Scientist: The target is a PqqD family protein from Priestia megaterium.

Target sequence: MNFQTSQNVVFTETDGEAVVLDIESGIYFGLDEVGVDIWKLIEQHGSSDKVKKNMLKMYDVQEEVLEVQLHTFLESLLEKGLITSV

Starting minibinder: SKEEENIKKLAKGIIGDLHWAFKNGIKLEYEELPWPGTDTEEGRKKKKELTEIMNEIMKKAEEAVKEKGEITEEDFEELLEIAIEYVRVRRQ

Predicted complex (target, then binder):
Amino acid sequence: MNFQTSQNVVFTETDGEAVVLDIESGIYFGLDEVGVDIWKLIEQHGSSDKVKKNMLKMYDVQEEVLEVQLHTFLESLLEKGLITSV
Amino acid sequence: SKEEENIKKLAKGIIGDLHWAFKNGIKLEYEELPWPGTDTEEGRKKKKELTEIMNEIMKKAEEAVKEKGEITEEDFEELLEIAIEYVRVRRQ
């Protein structure tokens, strides 16, 4: 699946963690290190398959476990309007 | 220390974000979005704590802007203390 991050965010990052202000939705949200990595990978690649492949290189995790967790996280971002399907 | 500098930097960034948002009349709602692999009792407790602290920061920042038109130096010092607590909890 292909995604795009919201174009109306203020992204405040220090030391691999971030708080993100989405102006359009009015949601201010916290991302841990993994969430920041996913956000940046979506910006770079836009493809959930490419995001998964890059995360398998970055983290010591079973592909089947990562796929479920990534799907859950992306669905959360979609539900809140922080990313959109393209 | 470097860690203390980074904690303060993020804490100040939070206050700056909120100051800007509330000065522009934006209504905010906080959401902690943890990675699903941290959905444990400890992770849920941390999520709740982070949410409570941020809601306190947001309430105080919004009230300052509504009542005074700005976050004053006194408001900033109070908010910074709370925002540092938020960042420390986040890093646990």
């Amino acid at each position: 699946m292909n995604f795009q991050t919201s174009q109306n965010v203020v992204f405040t990052e220090t030391d691999g963690e971030a708080v993100v202000l989405d102006i359009e939705s009015g949601i201010y949200f916290g991302l841990d290190e993994v969430g920041v990595d996913i956000w940046k990978l979506i910006e770079q690649h836009g493809s959930s398959d490419k995001v998964k492949k890059n995360m398998l290189k970055m983290y010591d995790v079973q592909e089947e476990v990562l796929e479920v967790q990534l799907h859950t996280f992306l669905e959360s971002l979609l539900e809140k309007g922080l990313i959109t399907s393209v | 220390s470097k860690e203390e500098e980074n904690i303060k930097k993020l804490a100040k960034g939070i206050i700056g974000d909120l100051h800007w948002a509330f000065k522009n009349g934006i209504k905010l709602e906080y959401e902690e979005l943890p990675w699903p692999g941290t959905d444990t009792e400890e992770g849920r407790k941390k999520k709740k704590e982070l949410t409570e602290i941020m809601n306190e920061i947001m309430k105080k920042a919004e009230e300052a802007v509504k009542e005074k038109g700005e976050i004053t130096e006194e408001d900033f010092e109070e908010l910074l203390e709370i925002a540092i607590e938020y960042v420390r909890v986040r890093r646990q």

Colleague: All structures and changes in binding here are computer predictions, with nothing measured in the lab.

Scientist: Evaluate the binder edits K27T and Y30V together: better, worse or equivalent?

Colleague: Worse, by prediction. Binder Tyr30 lies against the target's Tyr28 and Phe29, whereas valine only grazes Tyr28. Position 27 hardly reaches the target with either residue, so lost aromatic packing is the likelier cause. The starting design remains the running best.

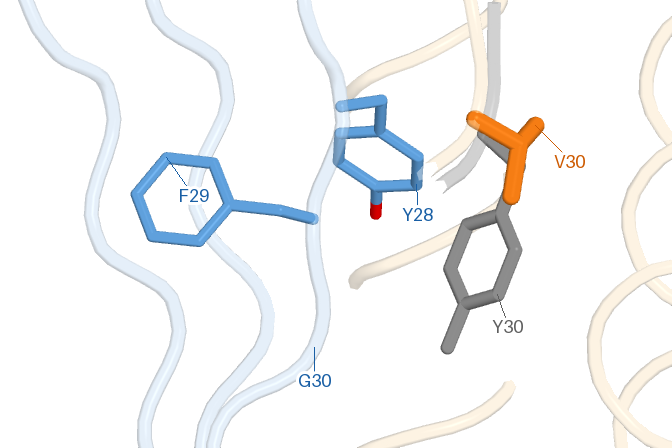
Y30V beside target Tyr28, Phe29 and Gly30, with the old side chain gray, the new one orange and target residues blue. Only one of the repeated predictions is pictured each time, with dashes for its possible hydrogen bonds; a bond that most other predictions lack is treated as absent in the text.

Scientist: Does N6M make this a weaker binder?

Colleague: No, it is predicted to be about equivalent, and is not kept. Asn6, in the binder's first helix, touches target Thr14 and hydrogen-bonds to Asp15. Methionine retains only contact with Asp15, which suggests that hydrogen bond is dispensable.

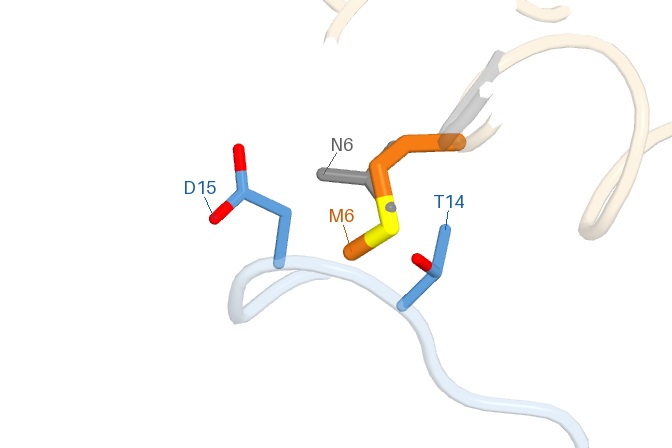
N6M with target Thr14 and Asp15.

Scientist: Following E29W, how does the variant compare with the running best?

Colleague: It is expected to bind comparably, so Glu29 stays. This binder strand residue forms backbone hydrogen bonds with target Gly26 and Tyr28, and tryptophan preserves both. Strand pairing uses main-chain atoms, which probably explains why such a different side chain is tolerated.

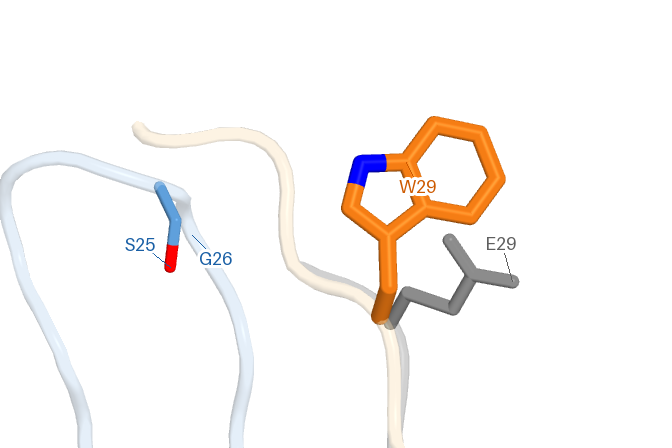
E29W near target Ser25 and Gly26.

Scientist: What do L28Q and E29Q do to recognition of the target?

Colleague: Predicted recognition suffers badly, and both are dropped. Leu28, in the loop before the binder's strand, rests on target Leu21 and Gly26. Glutamine there loses Leu21, while Gln29 loses the backbone bond to Gly26. Since position 29 accepts tryptophan, I suspect the polar replacement for Leu28, though the edits are not separated.

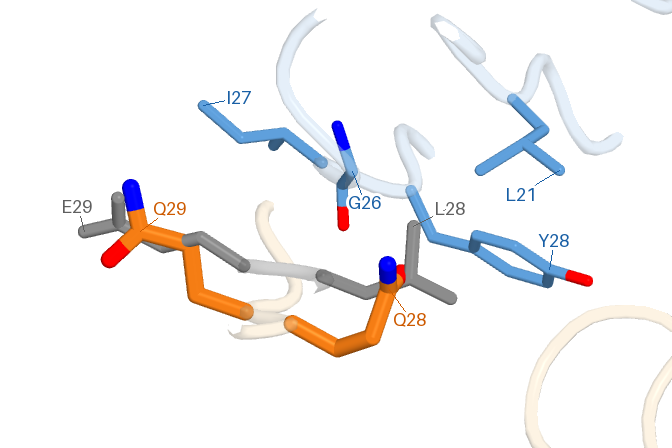
L28Q and E29Q with target Leu21, Gly26, Ile27 and Tyr28.

Scientist: Does I26E render the binder less effective?

Colleague: No, about equally effective in the model, and it is not adopted. Isoleucine and glutamate both just brush target Ile23 from this binder loop, so there seems to be little hydrophobic contact to lose.

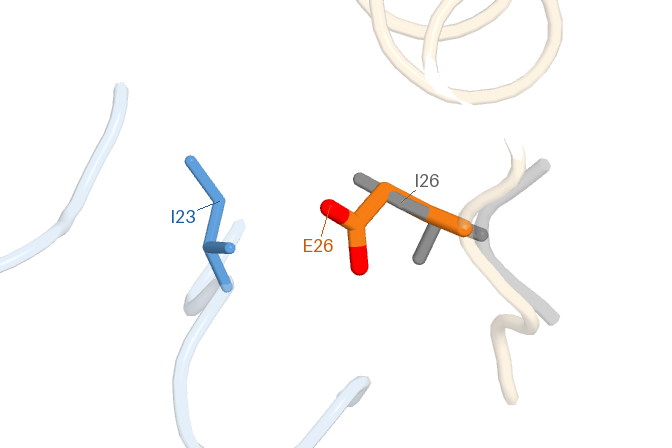
I26E near target Ile23.

Scientist: How would you rate E32S with Y86I: better, worse or equivalent?

Colleague: Far worse, as computed, so neither is kept. Tyr86, on the binder's third helix, contacts target Val19, which isoleucine cannot steadily reach. On the strand, Ser32 retains little of Glu32's contact with target Gly30. The binder's Ile14 also loses Val19, so packing around that valine may be unravelling, but either edit could contribute.

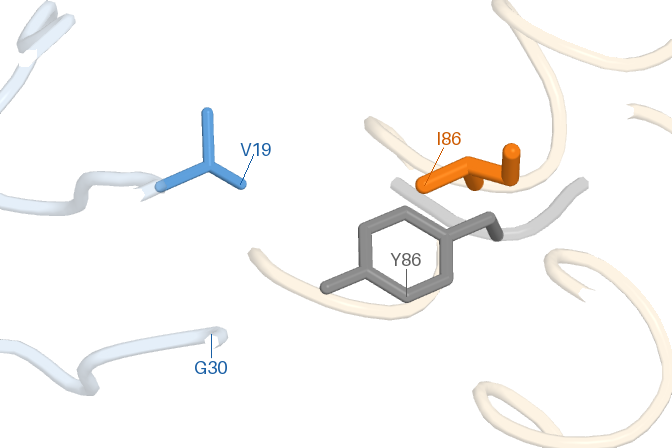
Y86I with target Val19 and Gly30.

Scientist: Would A21V and L33M weaken binding?

Colleague: Predicted binding is about the same, and the running best stands. In the first helix, Val21 meets target Leu21 more fully than alanine does. On the strand, Met33 keeps Leu33's contact with target Phe29 and its backbone bond to Gly30, while trading Lys80 for Ser76. These hydrophobic swaps appear to fit without adding much.

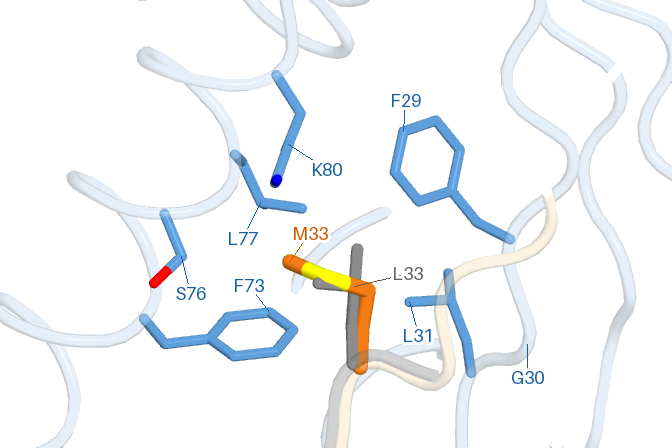
L33M among target Phe29, Gly30, Leu31, Phe73, Ser76, Leu77 and Lys80.

Scientist: How does the I14P variant compare with the running best?

Colleague: It is predicted to bind worse and is set aside. Binder Ile14 nestles against target Val19 and Tyr28, whereas proline only skims Thr12 and Tyr28. Proline also lacks the amide hydrogen used in helical bonding, and may distort the first helix. That would fit the binder's Asn6 and Leu10 each losing a contact.

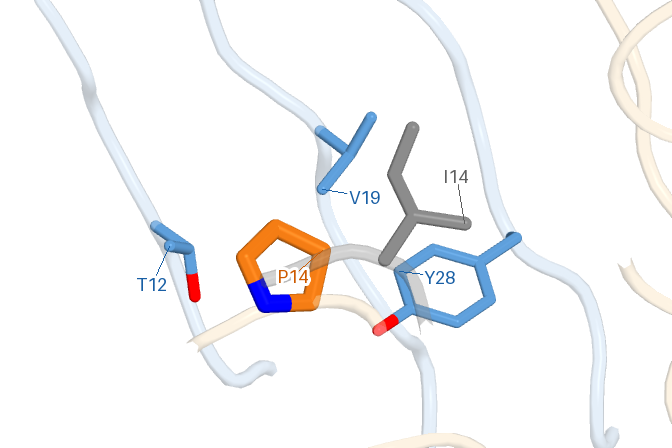
I14P with target Thr12, Val19 and Tyr28.

Scientist: Help me understand how I26W and L28W affect recognition.

Colleague: Recognition suffers in the prediction, so both are discarded. Binder Trp26 remains marginal to target Ile23. Trp28 keeps leucine's partners, target Leu21 and Gly26, and adds Asp22, Ile23 and Ile27, but binder Tyr30 loses target Phe29. The large ring may displace its neighbours, so more contact need not mean a better fit.

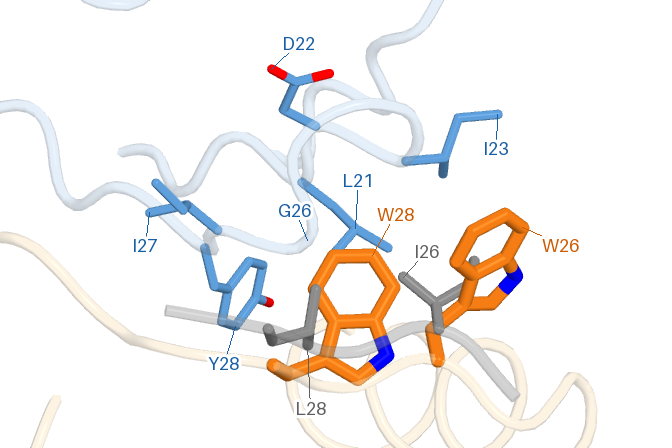
I26W and L28W with target Leu21, Asp22, Ile23, Gly26, Ile27 and Tyr28.

Scientist: Is the binder less effective with A21P?

Colleague: No, it is predicted to be more effective, and becomes the running best. Like alanine, proline at this first-helix position makes only glancing contact with target Leu21. Elsewhere, binder Leu10 and Arg91 gain packing against target Glu17, and target Phe29 exchanges binder Tyr30 for Glu31. A small repositioning may be responsible, but the local contacts do not explain the gain.

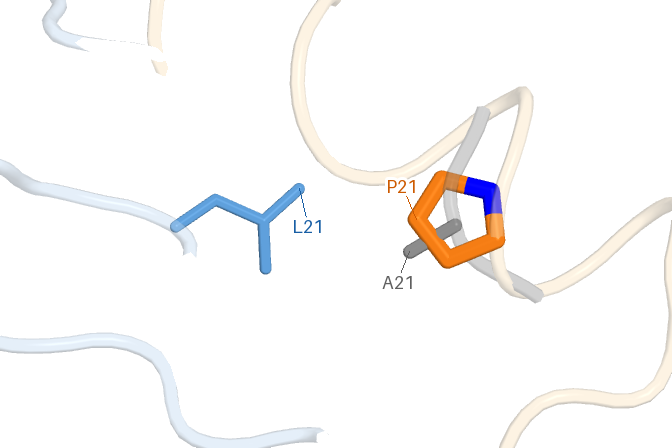
A21P beside target Leu21.

Scientist: Evaluate P21A together with K47R: better, worse or equivalent?

Colleague: Better, by prediction, and this is the new running best. The restored Ala21 again just grazes target Leu21, which binder Trp20 now contacts. Neither lysine nor arginine at position 47, in the second helix, holds a steady target contact. K47R is now the sole difference from the start, so the gain over that design belongs to it. The contacts do not show why, though arginine might steady the binder's own fold.

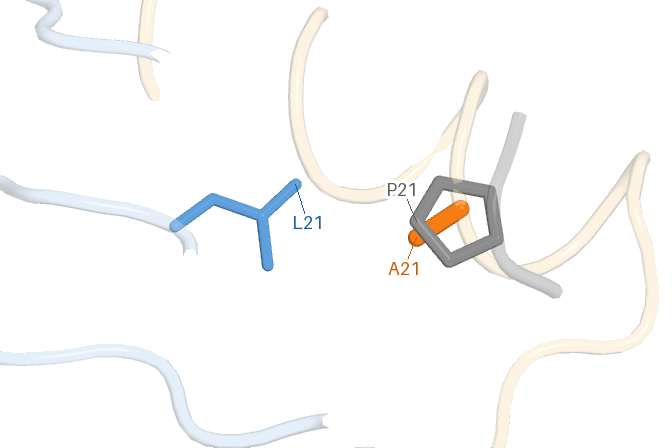
P21A beside target Leu21.

Scientist: Could you tell me whether G37H and R91L make it weaker?

Colleague: Yes, much weaker in the model, and neither is retained. Arg91, at the end of the binder's third helix, forms a salt bridge with target Asp15 and leans on Glu17. Leucine keeps only the Glu17 contact. Loop position 37 scarcely meets target Gln69 either way. The lost charge is a plausible cause, although replacing a flexible glycine could also strain the loop.

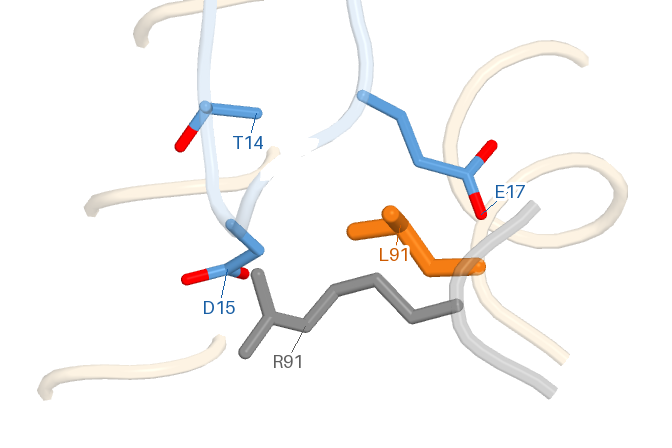
R91L with target Thr14, Asp15 and Glu17.

Scientist: After E31D and P34V, how does binding compare with the running best?

Colleague: Modelled binding is comparable, so nothing carries forward. On the binder's strand, Asp31 loses Glu31's contact with target Ile27 but preserves the backbone bonds to Tyr28 and Gly30 and the salt bridge with Lys80. The shorter acid seems sufficient. In the following loop, valine, like proline, only brushes target Phe73.

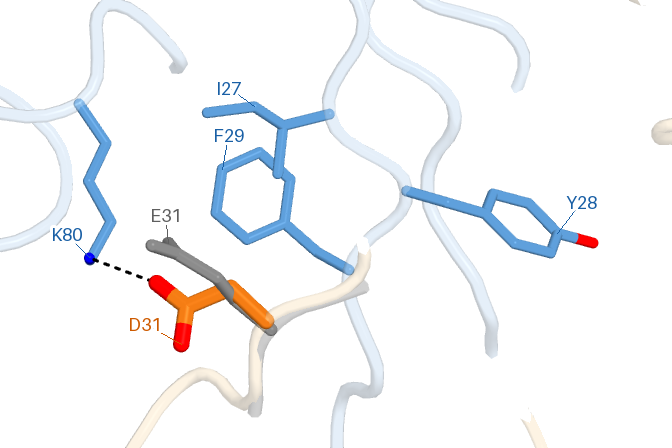
E31D with target Ile27, Tyr28, Phe29 and Lys80.

Scientist: What effect do I14W and Y30N have on recognition?

Colleague: Predicted recognition falls sharply, and both are rejected. Binder Ile14 and Tyr30 both press against target Tyr28. Trp14 keeps Val19 but trades Tyr28 for Thr12, and Asn30 hardly reaches the ring. Binder Asp17 also loses its hydrogen bond to Tyr28. Stripping partners from that tyrosine probably accounts for the drop, though I cannot divide it between the edits.

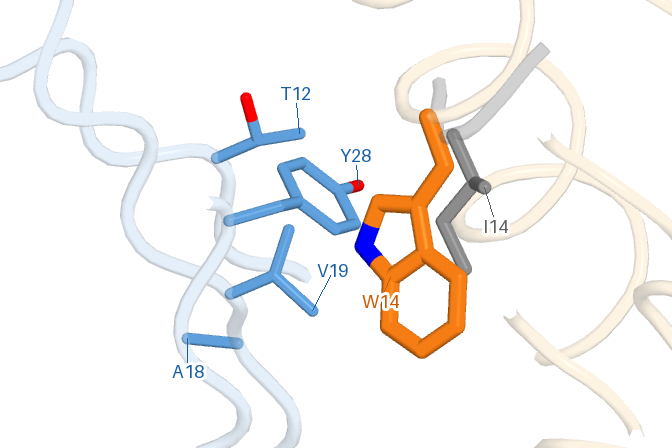
I14W with target Thr12, Ala18, Val19 and Tyr28.

Scientist: Do D17S and Y30R make the binder less effective?

Colleague: Yes, far less effective by prediction, so the running best is unchanged. Binder Asp17 hydrogen-bonds to target Thr12 and Tyr28, and Tyr30 sits against Tyr28 and Gly30. Serine may be too short to bridge those hydroxyls, and arginine a poor substitute for the ring. However, the model cannot place this variant reliably, so its contacts are unknown.

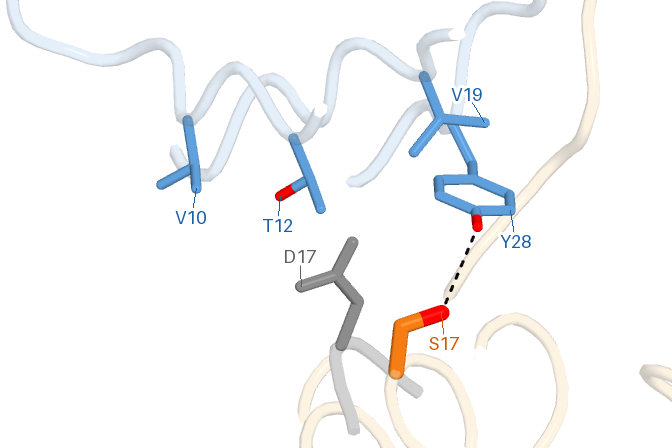
D17S with target Val10, Thr12, Val19 and Tyr28.

Scientist: Is L10M with P34N better, worse or equivalent?

Colleague: Far worse, as computed, and both are left behind. Leu10, in the first helix, touches target Thr12 and Glu17. Methionine moves to Thr14, Ala18 and Val19, while binder Ile14 loses Val19, perhaps crowded out. Asn34 makes little contact, like proline, but could loosen the loop bearing binder Trp35. Either edit might be responsible.

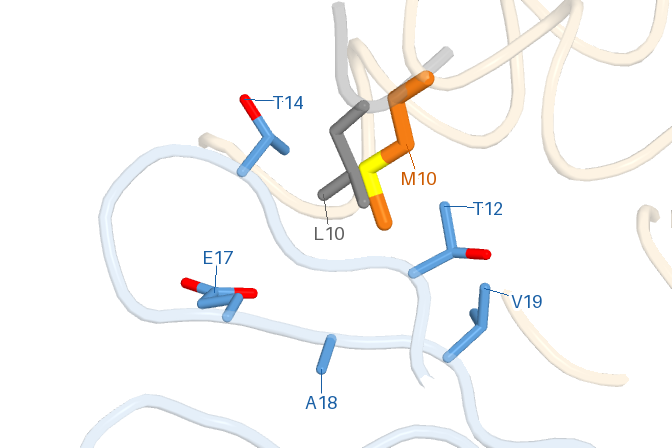
L10M with target Thr12, Thr14, Glu17, Ala18 and Val19.

Scientist: Does R91Y alone give a weaker binder?

Colleague: Yes, it is predicted to be much weaker, so Arg91 stays. Tyrosine touches target Asp15 and Glu17 and hydrogen-bonds to the backbone of Thr14, but cannot form arginine's salt bridge with Asp15. Even a new bridge from binder Arg90 to Glu17 does not compensate. Together with the leucine variant, this suggests the acidic patch prefers a positive charge at position 91.

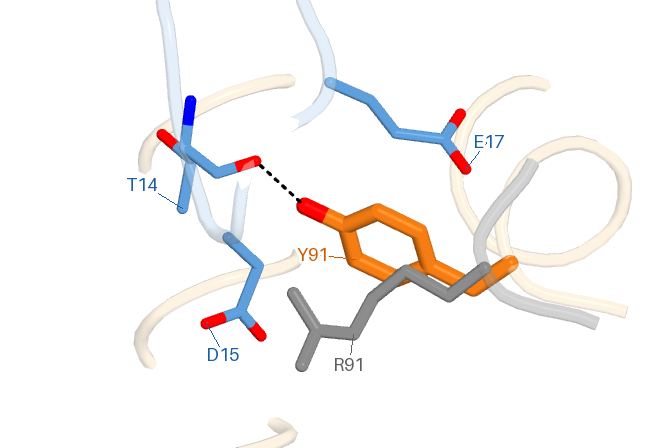
R91Y with target Thr14, Asp15 and Glu17.

Scientist: With N6Q and L28F, how does the variant compare with the running best?

Colleague: It is expected to bind worse and is not kept. Gln6 still touches target Thr14 and Asp15 but lacks Asn6's hydrogen bond, which seemed dispensable earlier. Phe28 adds target Tyr28 to leucine's contacts, while binder Ile14 and Asp17 both lose that tyrosine. I infer that the larger ring disturbs an already well-packed site.

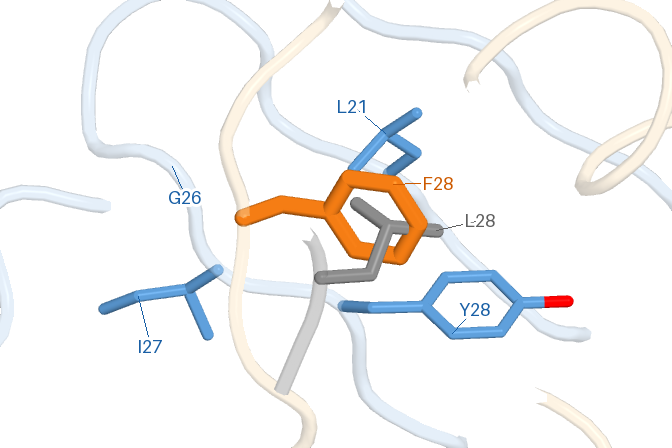
L28F with target Leu21, Gly26, Ile27 and Tyr28.

Scientist: Which design comes out best overall?

Colleague: The one carrying only K47R. It is predicted to bind far better than the start, with a confidently modelled interface.

Final sequence: SKEEENIKKLAKGIIGDLHWAFKNGIKLEYEELPWPGTDTEEGRKKRKELTEIMNEIMKKAEEAVKEKGEITEEDFEELLEIAIEYVRVRRQ

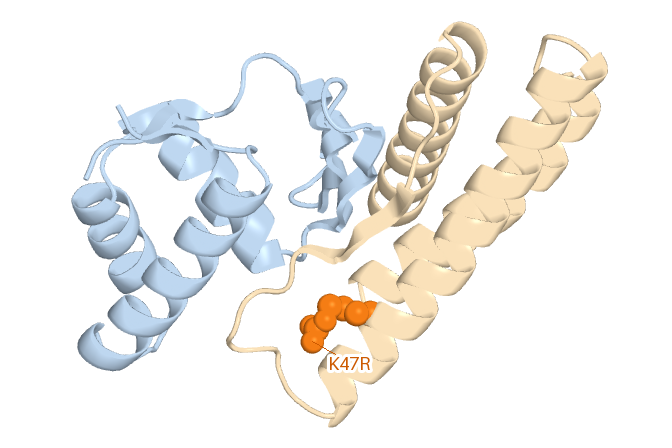
The final complex, with the target pale blue, the binder pale orange and the side chain that differs from the start as orange spheres.

Scientist: What does this target want from a binder?

Colleague: The predictions favor a binder strand, residues 29 to 33, paired with the target's backbone at Gly26, Tyr28 and Gly30. Beside it, target Val19, Leu21 and Tyr28 appear to want closely fitted partners: binder Ile14, Leu28, Tyr30 and Tyr86, with Asp17 supplying hydrogen bonds and Leu10 nearby. Much of that evidence comes from paired edits, so individual contributions are uncertain.

They also favor Arg91 facing target Asp15 and Glu17, and accept either acid at binder position 31 opposite target Lys80. Binder Trp35 sits among target Val34, Ile38, Met55, Leu66, Leu70 and Phe73, with binder Pro36 alongside. It looks like a hydrophobic anchor, although no variant tests it. Arginine is preferred at binder position 47 despite having no steady target contact, while positions 6, 26 and 29 tolerate some change.

The predictions argue against proline or added bulk at binder position 14, polar or aromatic replacements for Leu28, giving up the ring at 30, and removing the positive charge at 91.